Designing a nanobody against an anti-sigma factor antagonist

The target is an anti-sigma factor antagonist from unclassified Verrucomicrobiota.

Target sequence: MRGGRKSLIFLIFSEACAKLAQIFYKPRQPNMEITEEKSNDVSIIALNGRLNVTTTADLEKAFNKLFDENCTKILVDCRDLEYISSAGLRVLLAAAKQFKKISGEIALSGLSQNVKQVFEISGFTTIFPIYTTRDEAIKSF

Starting nanobody, numbered sequentially: QVQLVESGGALVQPGGSLRLSCAASGFELPIDQVRWYRQAPGKEREWVAGMSFDFSHTSYEDSVKGRFTISRDDARNTVYLQMNSLKPEDTAVYYCNVIGDDEYWGQGTQVTVSS

Modelled complex:
């Protein structure tokens, strides 16, 4: 019965190996979760966690998907966004330029004071419409 | 490992000036912003000034505009806060804060403005 014992040991090592690979593959930053929602013709991207160089790829993918679908009303809901780096700001700026090509627009909602500070210090509050709540932002389209 | 070391805090009379320094050491990081915060006794920590490196933008809290100036020396990985026309309400521990791929804080330097 050699296969059964090796299979169980392999599964245990495989799980540990996967966790180690995730740690080495991703620098020591927390993950970010992105959820996509729609409200009528407004496409909503909700961000949860930290947006930095290690997590911007998922946001880029979400924007590219919406662009390929010709979505023109984009809300980035930042209520649960804890941190944003310059890399995250660059993704937002690139997306704004991308969507402008199809007469689309991006609005932001729910910036925490700390995240809003990053936008203000970078001069980004003049680039994007920013709303206190998701509902206010949706109504603005 | 990244370390931020603030220095330059002192006791000074009203109307005086101080220059705070924030030196980064360890290894080079992509630095997006450097920010100065302060915390007076019994109060919440508040933002004072900030500089965005990538977007070449500076901003200041209203009560310090015209009195405080943030600047940097890239060769030394050091950021400065020049504080002029100091007032008793500027008394606080001043913290340097760096935004990059992660957020880093110094341990603070005490500024006391008192007769």
């Amino acid at each position: 019965m050699r296969g059964g014992r090796k299979s169980l040991i392999f599964l245990i090592f495989s799980e540990a190996c996967a966790k180690l690979a995730q740690i080495f593959y991703k620098p020591r930053q927390p993950n970010m979760e992105i959820t996509e929602e729609k409200s009528n013709d407004v496409s909503i991207i909700a961000l949860n966690g930290r947006l930095n160089v290690t997590t911007t790829a998922d946001l880029e993918k979400a924007f590219n998907k919406l662009f390929d679908e010709n979505c023109t009303k984009i809300l980035v809901d930042c209520r649960d966004l804890e941190y944003i780096s310059s890399a995250g700001l660059r993704v937002l700026l690139a997306a704004a330029k991308q969507f402008k090509k199809i007469s689309g627009e991006i609005a932001l909602s729910g910036l925490s004071q700390n995240v809003k500070q990053v936008f203000e210090i970078s001069g980004f509050t003049t680039i994007f419409p920013i709303y206190t709540t998701r509902d206010e932002a949706i109504k603005s389209f | 490992q990244v370390q931020l070391v603030e220095s330059g805090g002192a006791l000074v009379q009203p109307g005086g000036s101080l220059r705070l320094s924030c030196a980064a050491s360890g290894f080079e990081l992509p630095i997006d912003q450097v920010r100065w915060y302060r915390q007076a006794p019994g109060k919440e920590r508040e933002w004072v000034a900030g500089m965005s490196f990538d977007f070449s933008h500076t901003s200041y809290e209203d009560s310090v505009k015209g009195r405080f100036t943030i600047s940097r020396d890239d060769a030394r990985n050091t950021v400065y806060l020049q504080m002029n026309s100091l007032k008793p309400e500027d008394t606080a521990v001043y913290y340097c804060n760096v935004i990059g791929d992660d957020e880093y804080w110094g341990q603070g330097t005490q500024v006391t403005v008192s007769s």

All structures and binding outcomes here are computer predictions, not measurements.

Q: What do the binder mutations D54E in CDR2 and I99L in CDR3 do to the starting design?

A: They are predicted to be very helpful, and this variant becomes the incumbent, the design to beat. E54 keeps the salt bridge to target R90 and the packing on S86 but loses a hydrogen bond to S86. L99 packs on target Y83, as isoleucine did. The pose shifts: binder F55 leaves target S122, while binder D32 gains hydrogen bonds to Y83 and S86 and packs on S85. These new contacts may explain the gain.

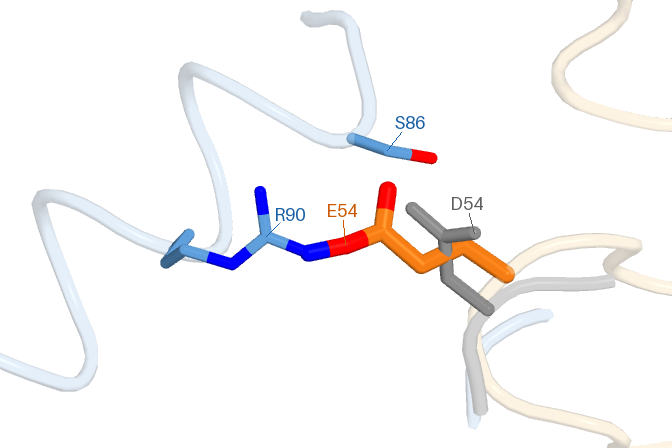
D54E beside target S86 and R90, with the old side chain gray, the new one orange and target residues blue. The close-ups each come from a single predicted structure, whose polar contacts are dashed; the text counts only contacts that most of the models share.

Q: What about adding S52A in CDR2 and D101E in CDR3?

A: The pair is predicted to be helpful and carries forward in the new incumbent. A52 packs on target I121 and S122, like serine. D101 offered only a backbone hydrogen bond to target R50. The longer E101 adds a salt bridge to R50, a backbone bond to Y83, and hydrogen bonding and packing with N52. This plausibly outweighs the packing lost by binder S59 and L99, though neither mutation is tested alone.

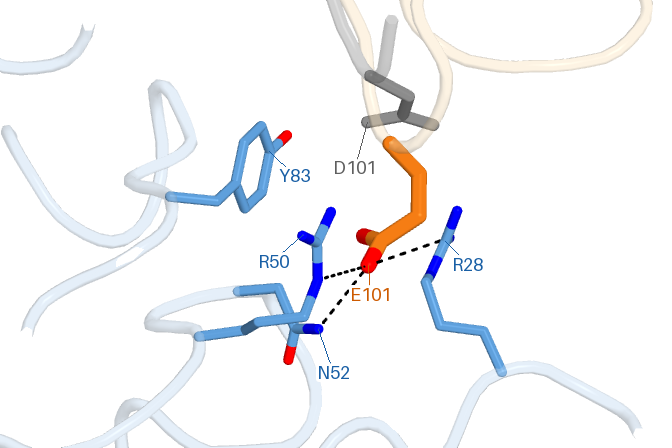
D101E with target R28, R50, N52 and Y83.

Q: How does the incumbent take L29F in CDR1 with S56D in CDR2?

A: The change is predicted to be harmless but no improvement, so the incumbent stays. Neither position holds a steady target contact before or after. The pose moves and binder H57 stops packing on target I121, at little apparent cost.

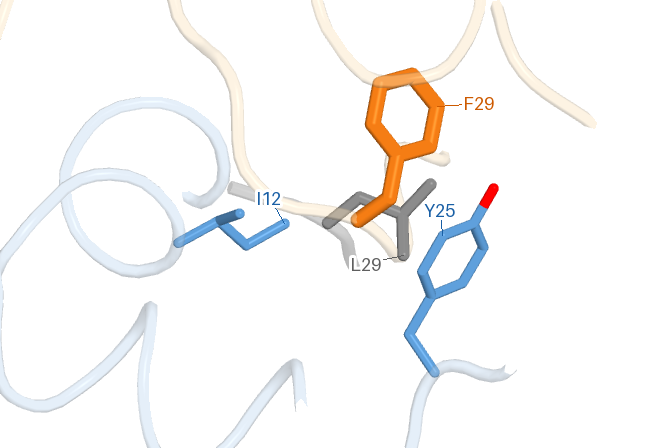
L29F with target I12 and Y25, the old binder overlaid on the new pose.

Q: What happens with E28T in CDR1 and H57S in CDR2?

A: These are predicted to be harmless, and the incumbent stands. Binder position 28 has no stable contact either way. S57 preserves histidine's hydrogen bond to the target I121 backbone and its packing on S122, but no longer packs on I121 or G123. In the shifted pose, binder S59 settles against I121, perhaps compensating, while E101 stops packing on target N52.

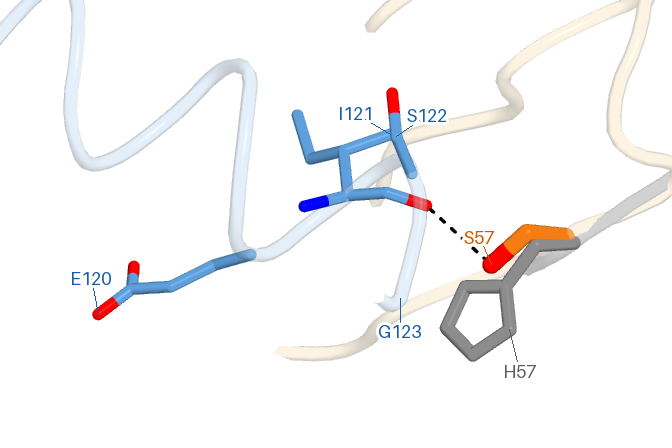
H57S beside target residues E120 to G123.

Q: And R35T in CDR1 with G50T in CDR2?

A: This variant is predicted to be very harmful and is dropped. Binder R35 only grazes target Q117, V118 and I121, and binder G50 grazes I121. With the threonines, no reliable pose emerges. Such light contacts do not explain the loss, although glycine may leave needed room.

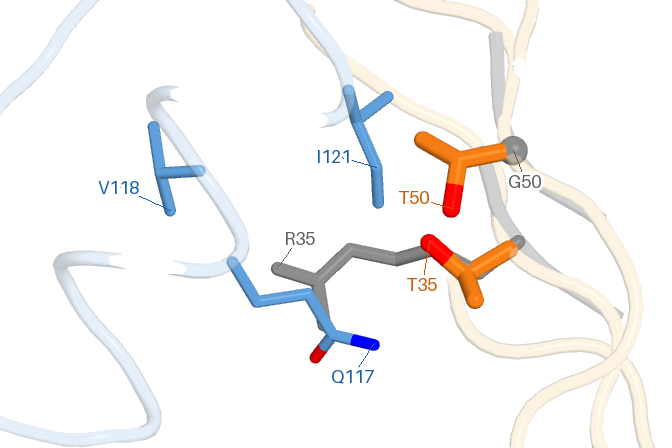
R35T and G50T overlaid on the earlier pose, near target Q117, V118 and I121.

Q: What do two tyrosines, H57Y and E101Y, bring?

A: Together they are predicted to be very harmful. Y57 retains the packing on target I121, S122 and G123 but loses the hydrogen bond. Y101 keeps only the backbone bond to target R50. Binder L99 regains target Y83, while A52 loses I121. Aromatic bulk seems a poor substitute for these polar links.

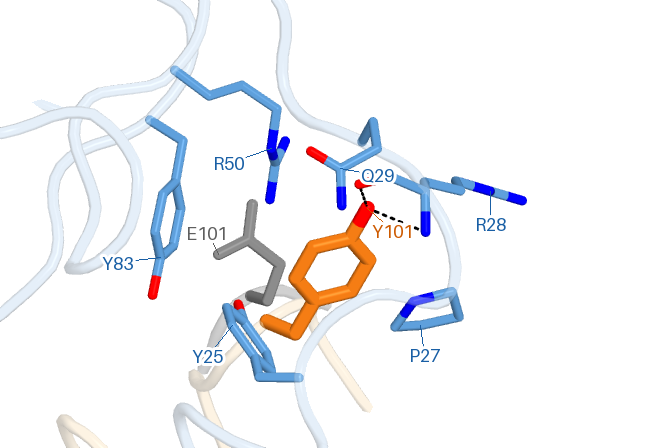
E101Y with target R28, R50, Y83 and nearby residues, the old binder overlaid on the new pose.

Q: How do E54R and S59D, both in CDR2, fare?

A: They are predicted to be strongly harmful. The pose shifts, and R54 finds no lasting contact where glutamate paired with target R90. D59 skims target E120, whereas serine skimmed both E120 and I121. Each mutation brings a like charge toward a target residue, so repulsion is a likely cause.

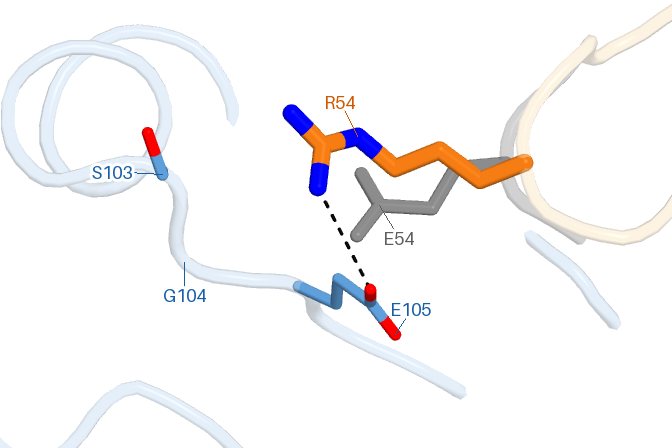
E54R with target S103, G104 and E105, the old binder overlaid on the new pose.

Q: What follows from D32N in CDR1 with E54L?

A: The combination is predicted to be very harmful, leaving no dependable pose. In the incumbent, D32 hydrogen-bonds to target Y83 and S86, and E54 pairs with R90. Asparagine is a weaker acceptor than aspartate and leucine cannot form a salt bridge, so either could be responsible.

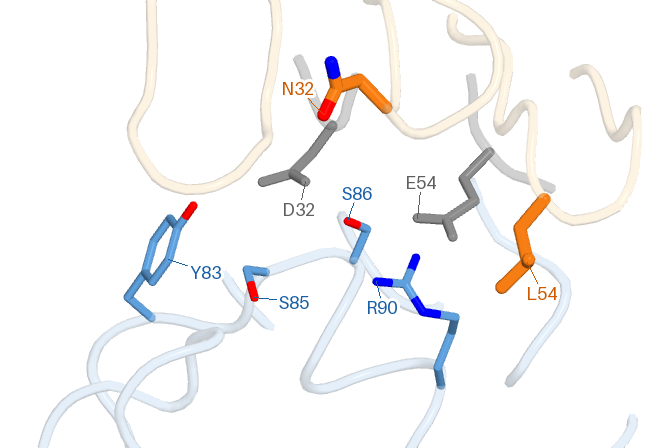
D32N and E54L with target Y83, S85, S86 and R90.

Q: What if E101Y is paired with its CDR3 neighbor D102Q?

A: This is predicted to be harmful. Y101 again retains only its backbone bond to target R50, and Q102 loses aspartate's salt bridge to target R28. Binder L99 packs on target Y83 in the shifted pose, but that apparently cannot replace the charge pairing.

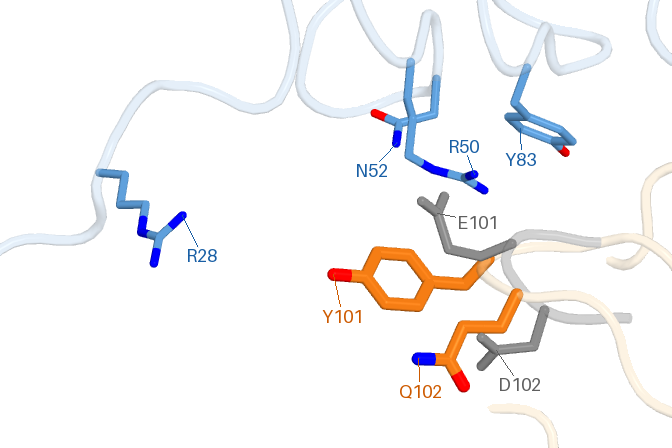
E101Y and D102Q with target R28, R50, N52 and Y83.

Q: What is the effect of A52L with L99D?

A: The variant is predicted to be severely harmful and has no credible pose. A52 sits against target I121 and S122, where leucine may be too large. L99 only brushes target V118, but a charge beside that nonpolar residue could also be costly.

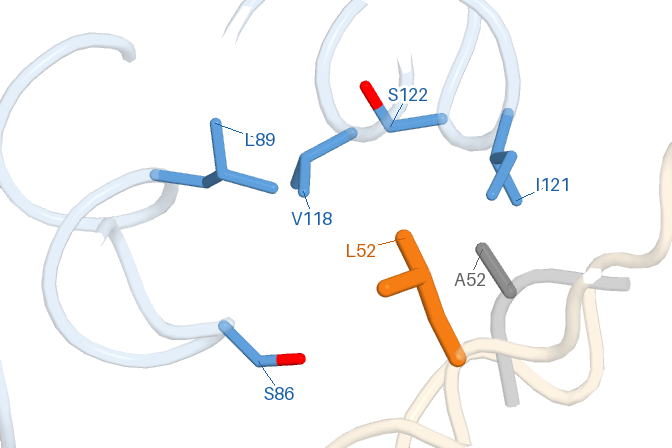
A52L among target S86, L89, V118, I121 and S122.

Q: How does R35F with E101Q compare?

A: It is predicted to be very harmful, with no settled pose. Glutamine has glutamate's shape but lacks the charge that pairs with target R50. Phenylalanine puts a rigid ring where R35 lightly meets target Q117, V118 and I121. Their effects cannot be separated.

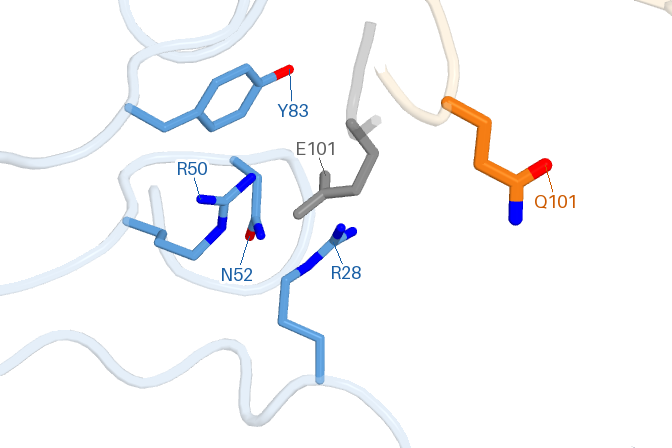
E101Q overlaid on the earlier pose, with target R28, R50, N52 and Y83.

Q: What does H57S do alongside S59R?

A: The pair is predicted to be harmless, without displacing the incumbent. S57 again holds the bond to the target I121 backbone while packing less than histidine. R59 goes beyond serine's glancing contact, hydrogen-bonding to the target E120 backbone and packing on I121, which may offset that loss.

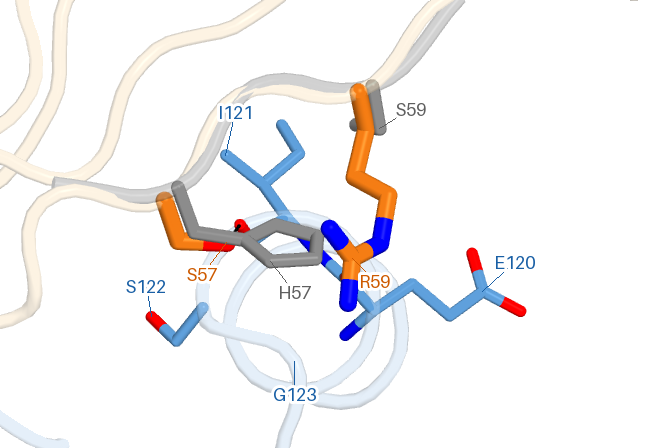
H57S and S59R beside target residues E120 to G123.

Q: What about E54Q with H57L?

A: These are predicted to be very harmful, and no trustworthy pose remains. Q54 lacks the charge to pair with target R90, and leucine's side chain cannot hydrogen-bond to the target I121 backbone. Both losses probably matter.

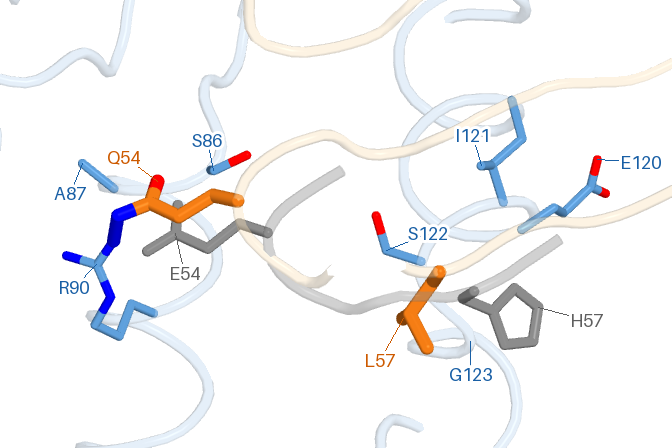
H57L and E54Q with target S86, R90 and E120 to G123.

Q: How do the CDR1 mutations D32N and Q33S turn out?

A: They are predicted to be highly harmful, yielding no convincing pose. Q33 hydrogen-bonds to target S122 and the V118 backbone and packs on V118 and I121. Serine is probably too short for that, and N32 may weaken aspartate's bonds to target Y83 and S86.

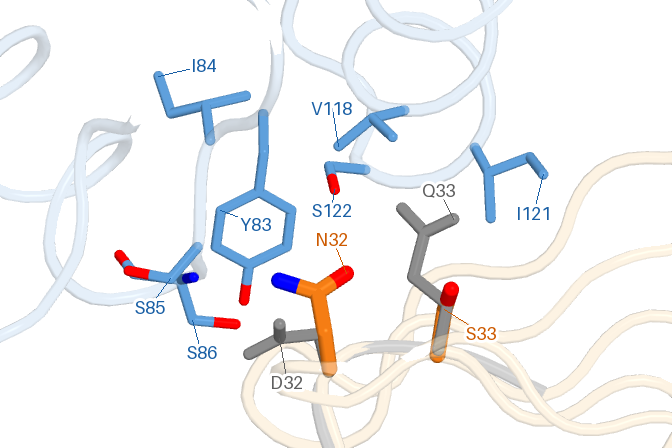
D32N and Q33S overlaid on the earlier pose, with target Y83, S86, V118, I121 and S122.

Q: What comes of G100A and Y104L in CDR3?

A: This variant is predicted to be harmful. A100 keeps glycine's backbone bond to target Y83, and position 104 has no steady contact in either form. Binder L99 gains packing on Y83, but E101 loses its salt bridge to target R50, suggesting a subtle change in loop shape.

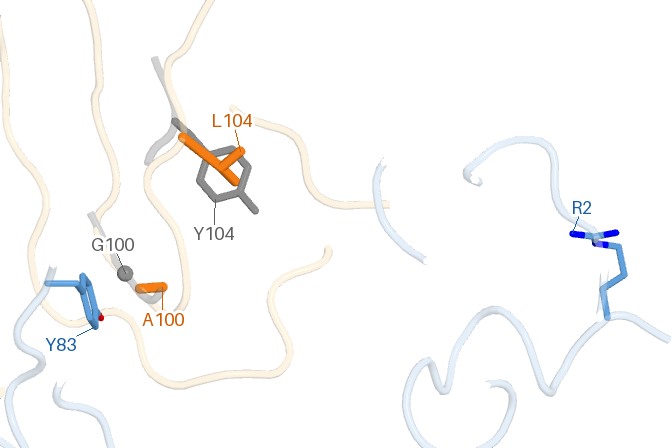
G100A and Y104L with target R2 and Y83.

Q: And Q33R with F55Q in CDR2?

A: They are predicted to be very harmful, with no reliable pose. F55 packs on target S86, L89, R90 and F124, a partly hydrophobic patch that likely suits glutamine poorly. Arginine may also be too long for the place Q33 fills by target V118 and S122.

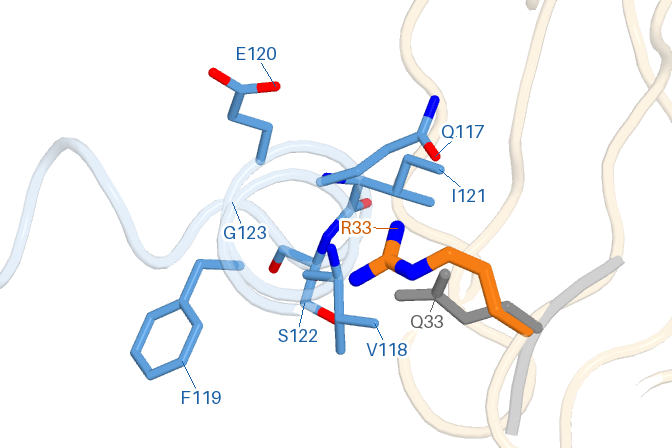
Q33R overlaid on the earlier pose, beside target residues Q117 to G123.

Q: What do G50S and E101M do?

A: The pair is predicted to be very harmful and gives no dependable pose. Methionine cannot reproduce E101's salt bridge to target R50 or its hydrogen bond to N52. Serine, like threonine earlier, may crowd the space beside target I121.

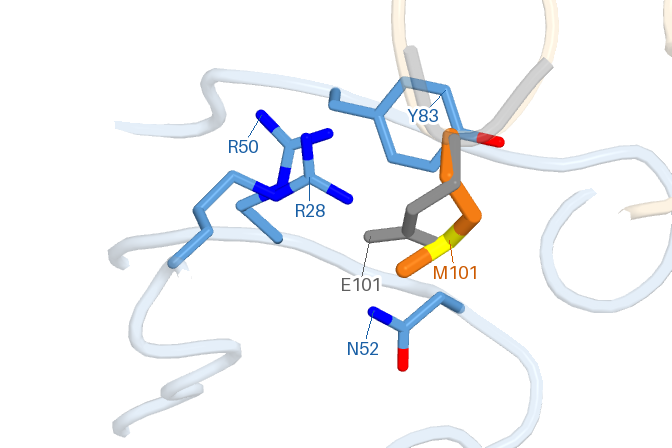
E101M overlaid on the earlier pose, with target R28, R50, N52 and Y83.

The best design carries S52A, D54E, I99L and D101E. Its predicted binding is far better than the start's, with moderate confidence in the interface.

Final sequence: QVQLVESGGALVQPGGSLRLSCAASGFELPIDQVRWYRQAPGKEREWVAGMAFEFSHTSYEDSVKGRFTISRDDARNTVYLQMNSLKPEDTAVYYCNVLGEDEYWGQGTQVTVSS

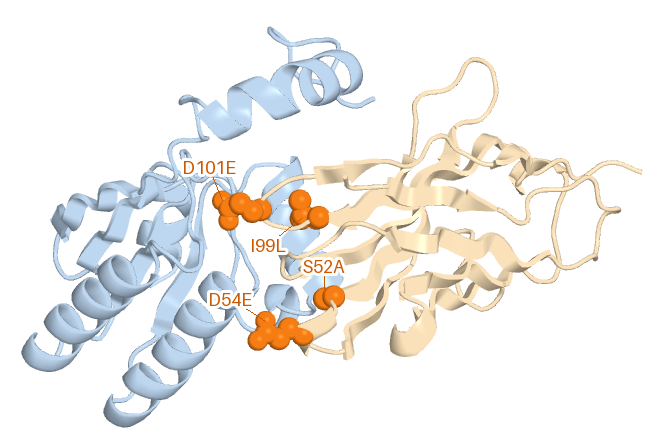
The final complex, with the target pale blue, the binder pale orange and mutated side chains as orange spheres.

The predictions favor acidic binder residues facing the target's arginines: E54 at R90, E101 at R50 and D102 at R28. They also favor D32 bonding to target Y83 and S86, Q33 reaching V118 and S122, and aromatic F55 against L89 and F124. Around target I121, they favor small residues at binder positions 50 and 52 and a hydrogen-bonding histidine or serine at 57. Framework W47 packs on I121, and framework Y37 bonds to target Q117.

Because the mutations come in pairs, these preferences are inferences. On that basis, avoid neutralizing or reversing the acidic charges, enlarging binder G50, A52 or G100, putting an acid near target E120, or replacing binder R35 despite its light contacts.